# Fitting a minibinder to the loops and strands of a peptidase A2 domain

The chemical problem at this site is that water-loving and greasy groups lie side by side. Backbone amides, an asparagine, an arginine and a glutamate share the surface with prolines and leucines, so a binder has to cover the hydrocarbon without leaving the polar groups buried and unpaired. The target is a peptidase A2 domain-containing protein from Chloroflexota, possibly just one domain of it, and the binder is an 84-residue miniprotein. All structures and binding outcomes here are computed, and none has been measured.

Target sequence: MPNYDELKFPPAPVLELRISCPDSSPSSASVLALIDTGSDFSLAPERWLIEIGAPALRAASARGLWSDYRSVMLYLVDLHLDQGVLANIEVVGFSGDDPEDDQEMILGRNVLNKLIVLLDGPRLRSEVLQRRPLKF

Starting binder: STERLRFSLAEARAAFDEAAAKGPNVATEARYGGYRVYFWVNAQGERRVAPLPDSDDADYFVEPYSAYFDDADGALYLNIRRLN

Structure prediction before any mutation:
């Protein structure tokens, strides 16, 4: 069961997954993806997307926390979770000036709205559920 | 429900030729009814295609689609399974 990423302060909920081109088996190691309900879109380092050969779809504008806009490219991928594959997911390719920004994926609502996710903050655990809990 | 999209071989070739002119792994979009369909050629020279619904509707499919060329019928078919 994946835990929160304790290298962040405070610790942040993550999911373990692999990415691939559409209709393909993943060839990369698993990555950790930040669970971010505040993001409309999911993001990944552009170098990962280019490396796996994901198709670039179109350019878009993305706004950061401080209202700075950047031109970004949208890519199409499959996301491979322990529970199954989310096919044909649009992901924003991000490349910032800071190399540490190129180290993680962010799952936004375009992905999270397809999942049932349990966040157990006191235990620093996160989990994708197969079905809704019957009671709390 | 299941939906089939049909492109003539001429339409499919034109889309792949347009994509190939942009270089590997750069898609060309074609619209077909309620779908955006992306065509690209990967670094190995393989022709690839992927459909997306045109909306963020909660009934987005999560099952794999199938795609195949039918030389006898002169077409590329995309079979798309929508959940609910």
């Amino acid at each position: 069961m994946p835990n929160y990423d304790e290298l962040k302060f405070p610790p942040a909920p993550v999911l373990e997954l692999r990415i691939s081109c559409p209709d393909s088996s993943p060839s990369s190691a698993s990555v950790l993806a930040l669970i971010d309900t505040g993001s409309d879109f999911s993001l990944a380092p552009e170098r990962w997307l280019i490396e796996i050969g994901a198709p670039a779809l179109r350019a878009a504008s993305a706004r950061g926390l401080w209202s700075d806009y950047r031109s970004v490219m949208l890519y199409l991928v499959d996301l491979h979770l322990d529970q199954g594959v989310l096919a044909n997911i649009e992901v924003v390719g991000f490349s910032g000036d800071d190399p540490e920004d190129d180290q993680e994926m962010i799952l936004g609502r375009n992905v999270l709205n397809k999942l049932i996710v349990l966040l157990d903050g006191p235990r620093l655990r996160s989990e994708v559920l197969q079905r809704r809990p019957l009671k709390f | 429900s299941t939906e089939r999209l049909r492109f003539s071989l001429a339409e499919a070739r034109a889309a792949f030729d347009e994509a190939a002119a942009k270089g590997p792994n750069v898609a060309t979009e074609a619209r077909y009814g309620g779908y955006r369909v992306y065509f690209w050629v990967n670094a190995q020279g393989e022709r690839r295609v992927a459909p997306l619904p045109d909306s963020d509707d909660a009934d987005y499919f999560v099952e794999p689609y199938s795609a195949y060329f039918d030389d006898a019928d002169g077409a590329l078919y995309l079979n798309i399974r929508r959940l609910n």

In the starting model, a binder loop carrying Asn25 and Ala27 makes backbone hydrogen bonds to target Ala56. Two binder strands supply Arg36, Tyr38, Trp40, Arg48, Pro51 and Leu52, which reach from the target's Pro22 loop to its Asn88 and Glu90. Every edit is in the binder, and each trial is compared with the parent, the best design up to that point.

## Trial 1

If p.Asn25Tyr + p.Trp40Tyr + p.Pro51His is made, the binder is predicted to bind far worse. In the parent, Asn25 rests on target Gly53, Trp40 covers target Pro22 and Pro55, and Pro51's backbone bonds to target Asn88. The variant has no reliable pose. A smaller ring at 40 may cover the prolines less well, but the edits cannot be separated.

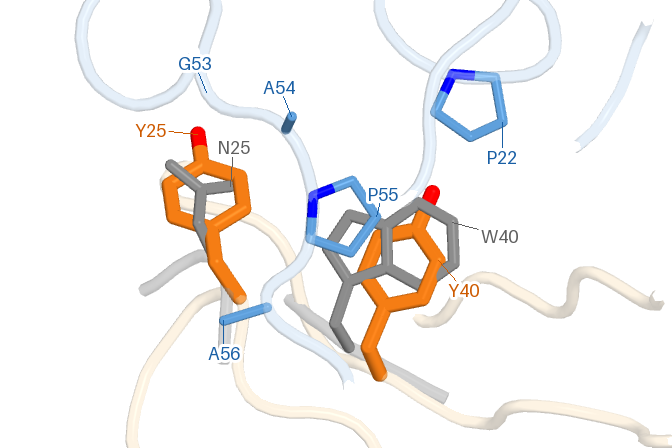
p.Asn25Tyr and p.Trp40Tyr near target Pro22, Gly53 and Pro55, with old side chains gray, new ones orange and target residues blue. Dashes in these pictures mark polar contacts in a single prediction; the description keeps to bonds found in a majority of the models.

## Trial 2

Introduced into this binder, p.Arg48Ile + p.Pro51Gly + p.Leu52Ile is predicted to be about neutral, and the parent stays. Ile48 rests against target Asp23, giving up arginine's hydrogen bonds to the target's Pro22–Ser24 loop. Gly51 keeps the bond to target Asn88, which needs only backbone, and Ile52 trades target Glu90 for Ala87. New packing by binder Tyr38 on target Leu76 and Asn88 may offset the losses.

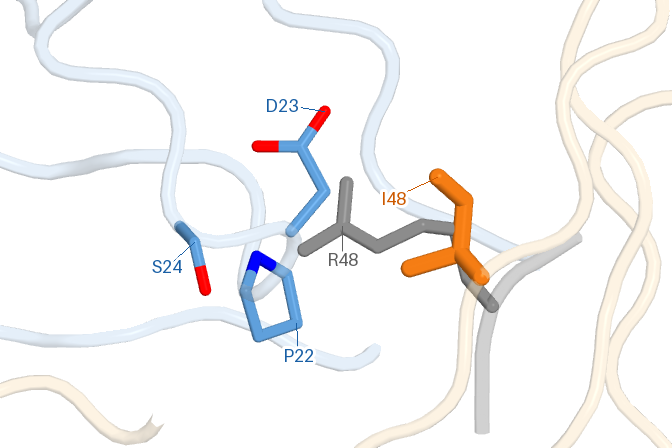
p.Arg48Ile beside target Pro22, Asp23 and Ser24.

## Trial 3

Let's talk about p.Ala27His + p.Trp40Phe + p.Pro51Ser. It badly hurts predicted binding, leaving no dependable pose. The parent's Ala27 lies against target Leu57 while pairing with the Ala56 backbone, so histidine may crowd that spot. Binder Trp40 also shrinks again, and either change could be responsible.

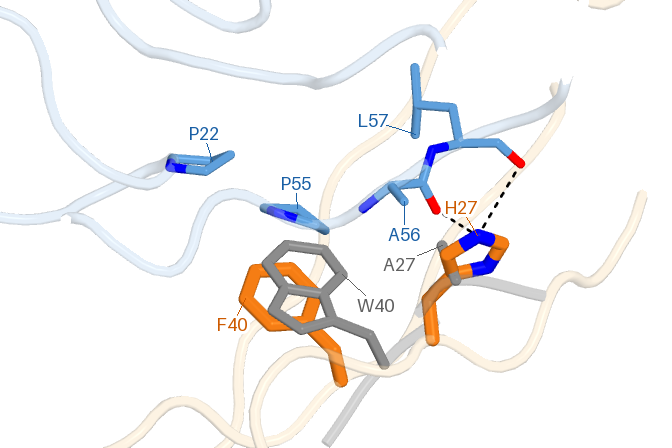
p.Ala27His and p.Trp40Phe near target Pro22, Pro55, Ala56 and Leu57.

## Trial 4

With p.Ala27Pro + p.Leu52Trp, the binder is expected to bind much worse. The model cannot place it with confidence. Proline lacks an amide hydrogen and restricts the backbone, which could spoil the pairing with target Ala56. Tryptophan may also be too large where binder Leu52 meets target Asn88 and Glu90.

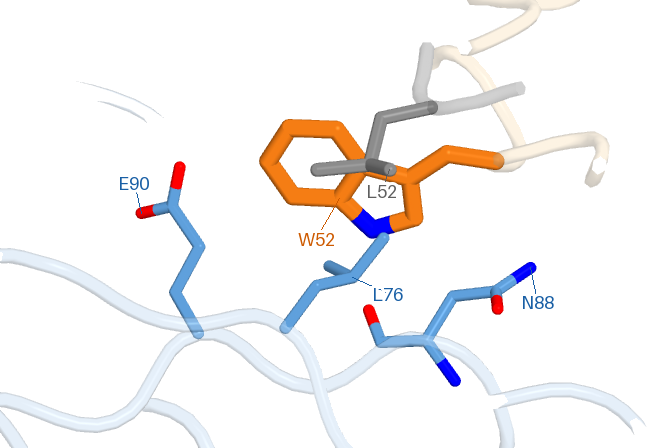
p.Leu52Trp near target Leu76, Asn88 and Glu90.

## Trial 5

In this binder, p.Tyr38Gly + p.Arg48Tyr + p.Leu52Met is a large predicted setback. No convincing pose emerges. Glycine removes both the ring that sits on target Leu57 and the hydroxyl that bonds to target Arg58. That is a plausible cause, although the bonds from binder Arg48 and the packing of Leu52 are disturbed too.

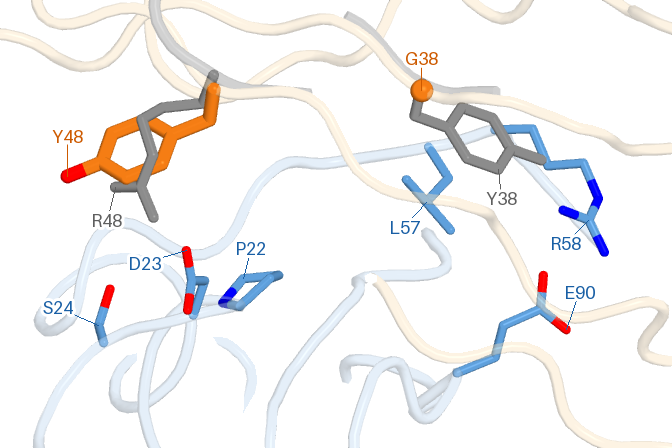
p.Arg48Tyr and p.Tyr38Gly, laid onto the parent's pose, near target Asp23, Leu57 and Arg58.

## Trial 6

Now take p.Asn25Gln + p.Ala27Val + p.Tyr38Phe. Computed binding falls sharply, and the pose is uncertain. Conservative as they look, these edits enlarge both binder residues that pair with target Ala56 and remove the hydroxyl that reaches target Arg58. Crowding, the lost bond or both could explain the result.

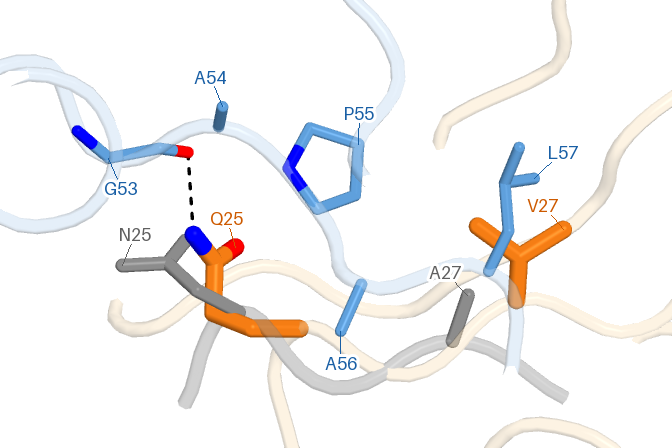
p.Asn25Gln and p.Ala27Val along target Gly53 to Leu57.

## Trial 7

If p.Asn25Ser + p.Leu52Lys is made, the binder is predicted to bind better, and this becomes the parent. Where Asn25 merely packed on target Gly53, Ser25 hydrogen-bonds to its backbone and retains the pairing with Ala56. Lys52 still lies against target Glu90 and adds a bond to the Asn88 backbone. Both edits give exposed target backbone a polar partner, and either may account for the gain.

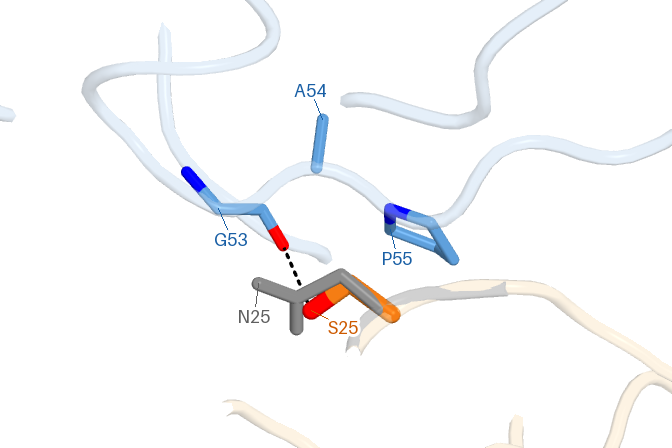
p.Asn25Ser beside target Gly53, Ala54 and Pro55.

## Trial 8

Introduced into the new parent, p.Ser25Ile + p.Ala58Met is a setback for predicted binding. Ile25 packs on target Gly53 and Pro55 but cannot make serine's side-chain hydrogen bond, while binder residue 58 only grazes the target either way. Binder Arg48 also loses its bond to target Ser24, though Tyr38 gains contacts. Packing at 25 seems a poor substitute for the hydroxyl.

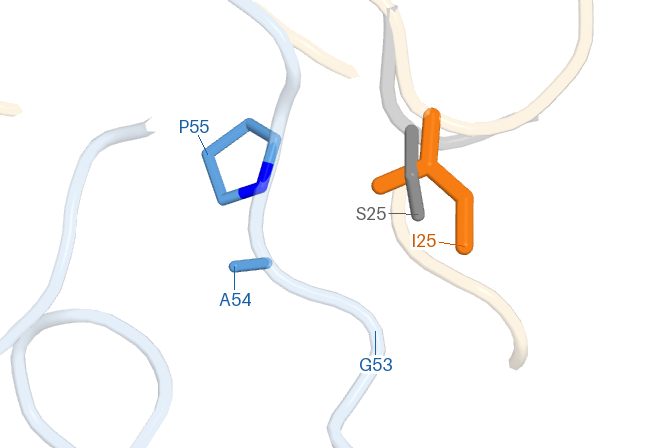
p.Ser25Ile beside target Gly53, Ala54 and Pro55.

## Trial 9

Let's talk about p.Tyr38Phe + p.Arg48Ser + p.Tyr65Phe. It greatly weakens modelled binding. The binder's rings at 38 and 65 still rest on target Leu57 and Asp23, respectively, but Ser48 makes no lasting contact with the loop that arginine bonded to. That is the visible loss, yet trial 2 tolerated isoleucine there, so the missing tyrosine hydroxyls may matter too.

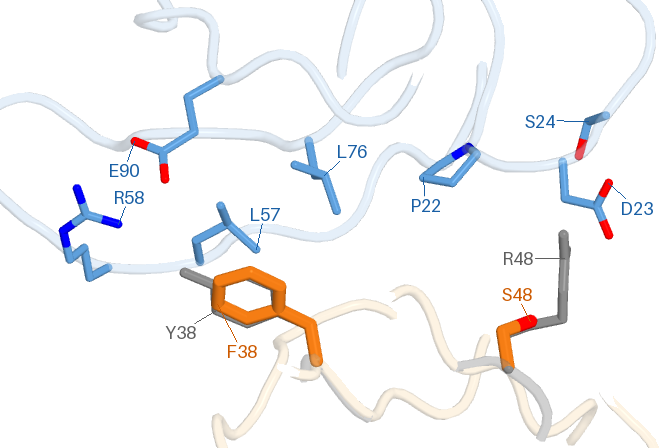
p.Tyr38Phe and p.Arg48Ser near target Asp23, Ser24, Leu57 and Arg58.

## Trial 10

Make p.Leu9Ala + p.Ser55Asp + p.Phe61Gly, and the binder is expected to bind better, so all three are carried forward. None of the new residues touches the target steadily, and the old Phe61 only brushed target Val85 and Ala87. The pose shifts: binder Tyr38 bonds to target Glu90 and binder Pro53 packs on target Leu76, while the Arg36 salt bridge and Pro51 backbone bond disappear. The benefit appears indirect, and the contacts do not reveal its source.

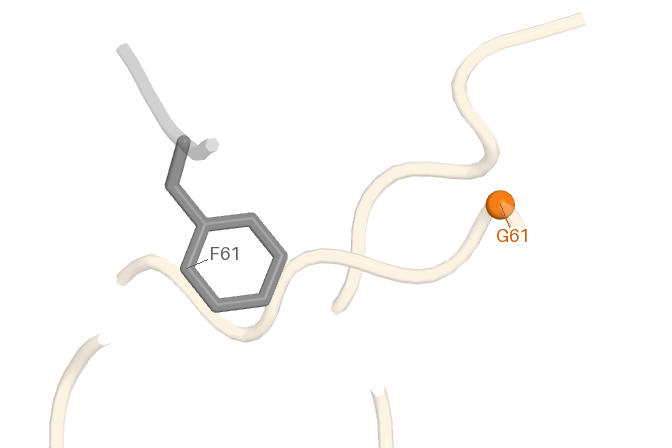
p.Phe61Gly, with the old binder laid onto the new pose and no target residue close enough to draw.

## Trial 11

Added to this parent, p.Ala15Leu + p.Glu63Tyr is about neutral for computed binding and is not kept. Binder residue 15 makes no steady contact. Glu63 only skimmed target Lys114, whereas Tyr63 packs on and bonds to target Asn88. The shifted pose restores the binder's Arg36 salt bridge and Pro51 bond but costs Tyr38 its hydrogen bonds, apparently an even exchange.

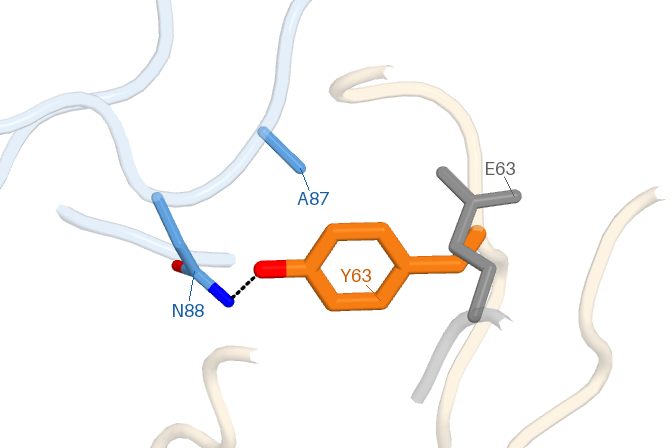
p.Glu63Tyr near target Ala87 and Asn88, with the old binder laid onto the new pose.

## Trial 12

Consider p.Glu63Tyr + p.Leu78Ile. It leaves predicted binding about the same, and the parent stands. Tyr63 now packs on target Ala87, and binder residue 78 stays off the interface. The binder's Arg36 and Pro51 bonds return as Tyr38 lets go of target Glu90 and Pro53 leaves target Leu76. Again, contacts seem to be traded for no net gain.

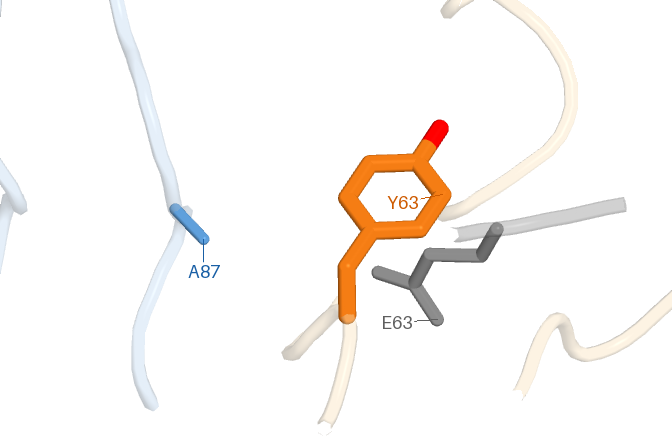
p.Glu63Tyr near target Ala87, with the old binder laid onto the new pose.

## Trial 13

If p.Glu3Val + p.Ala43Lys is made, the binder is predicted to bind worse. Neither position has a steady target contact in the parent, and Lys43 only just reaches target Ile50. Both edits make the binder more positive, but the contacts do not explain the decline.

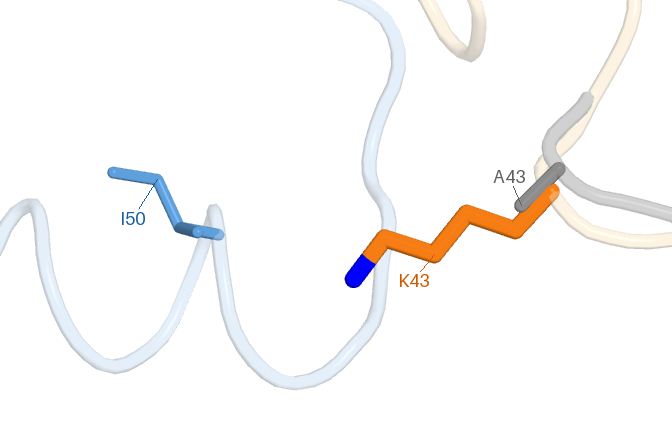
p.Ala43Lys near target Ile50.

## Trial 14

Introduced together, p.Tyr32Gln + p.Tyr60Asp is a severe setback for modelled binding. The variant cannot be placed reliably, although neither tyrosine steadily touches the target in the parent. The rings may support the binder's own fold, but that is conjecture.

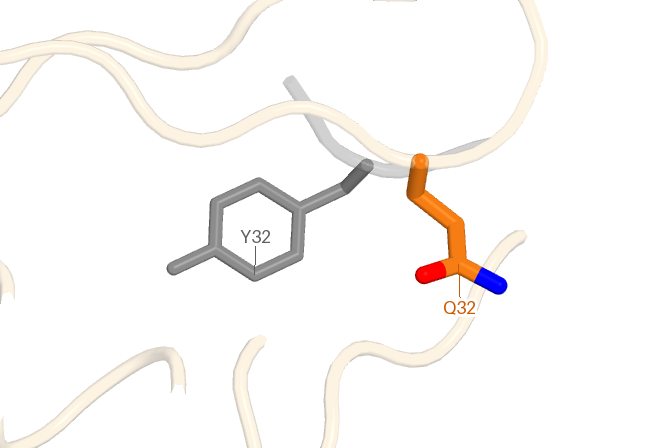
p.Tyr32Gln, laid onto the parent's pose, with no target residue close enough to draw.

## Trial 15

Let's talk about p.Tyr60Asp + p.Glu63Tyr. It hurts predicted binding. Tyr63 bonds to the backbone of target Ala87, but binder Asp54 loses its salt bridge to target Lys114, and binder Tyr65 its backbone bond to target Asn88. Because Tyr63 was tolerated twice, suspicion falls on Asp60, presumably acting indirectly since it makes no steady contact.

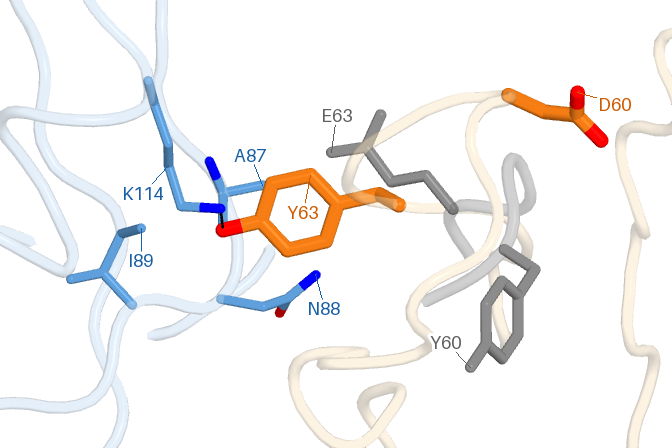
p.Glu63Tyr and p.Tyr60Asp near target Ala87, Asn88 and Lys114.

## Trial 16

With p.Ala27Phe + p.Tyr38Phe, the binder is expected to bind far worse. No trustworthy pose is found. A ring at 27 probably crowds target Ala56 and Leu57, and Phe38 cannot make the parent's hydrogen bonds to target Arg58 and Glu90. Either could be enough.

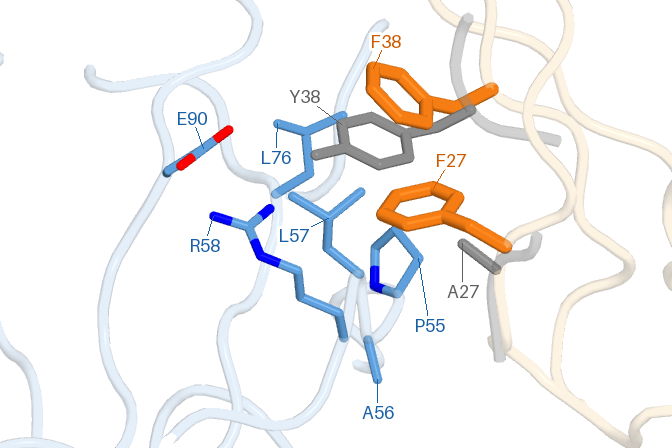
p.Ala27Phe and p.Tyr38Phe near target Ala56, Leu57, Arg58 and Glu90.

## Trial 17

In this parent, p.Ala50Trp + p.Pro51Leu is a setback for computed binding. Ala50 hardly reached the target, whereas Trp50 packs on target Leu57, Leu76, Asn88 and Glu90. But Leu51 loses proline's contact with Asn88, and the shifted pose separates binder Trp40 from target Pro22 and binder Tyr38 from target Glu90. The big ring may be wedging the partners apart.

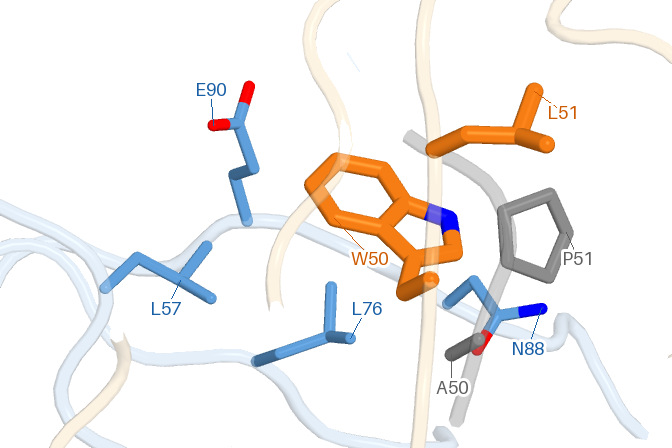
p.Ala50Trp and p.Pro51Leu near target Leu57, Leu76, Asn88 and Glu90.

## Trial 18

Now take p.Lys52Ala + p.Pro53Lys. It helps predicted binding and is kept. In the parent's pose, binder Lys52 sits near target Arg58, a pairing of like charges that alanine removes. Lys53 gives up proline's packing on target Leu76, Asn88 and Glu90. As the pose shifts, binder Arg36 regains its salt bridge to Glu90 and Pro51 its backbone bond to Asn88, though binder Asp54 parts from target Lys114. Less repulsion and easier seating are plausible reasons, but neither edit is isolated.

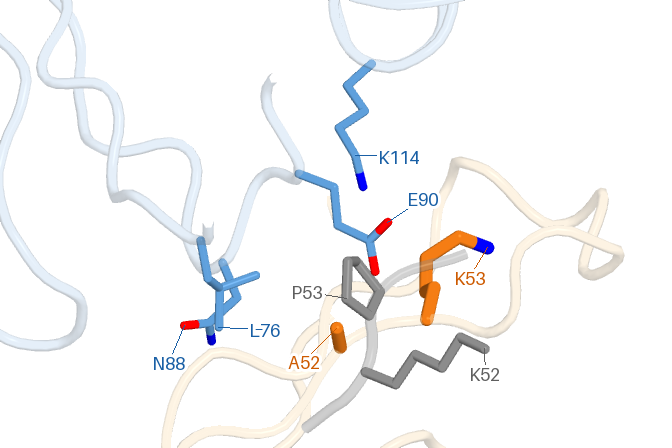
p.Pro53Lys and p.Lys52Ala near target Leu76, Asn88, Glu90 and Lys114.

## What this target wants from a binder

The best design comes from trial 18 and is predicted to bind far better than the start. It carries p.Leu9Ala + p.Asn25Ser + p.Leu52Ala + p.Pro53Lys + p.Ser55Asp + p.Phe61Gly, and its interface is modelled with confidence.

Final binder: STERLRFSAAEARAAFDEAAAKGPSVATEARYGGYRVYFWVNAQGERRVAPAKDDDDADYGVEPYSAYFDDADGALYLNIRRLN

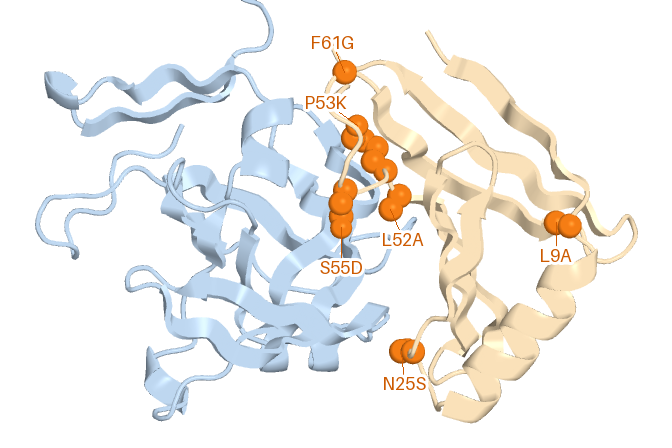
The final complex, with the target pale blue, the binder pale orange and side chains that differ from the start as orange spheres.

The predictions favor small residues against the target's Gly53–Ala56 loop: serine at binder position 25 to bond to the backbone, and alanine at 27. They favor Tyr38, with its ring on target Leu57 and its hydroxyl between Arg58 and Glu90, and Trp40 across target Pro22 and Pro55. Every variant altering 27, 38 or 40 fares far worse, though always alongside other edits.

Around this core, the favored design pairs binder Arg36 with target Glu90 and binder Asp55 with target Arg58, each at the price of a like charge nearby. Binder Arg48 bonds to the target's Pro22 backbone, though isoleucine is tolerated in one combination. The backbone at binder 51, 64 and 65 engages target Asn88, and alanine suffices at 50 and 52.

The predictions argue against bulk at binder 25, 27 and 50, against removing Tyr38's hydroxyl or shrinking Trp40, and against aspartate in place of Tyr60, which ends up packed on target Asn113. They favor side chains that fit closely and satisfy the target's polar groups over ones that merely cover more surface.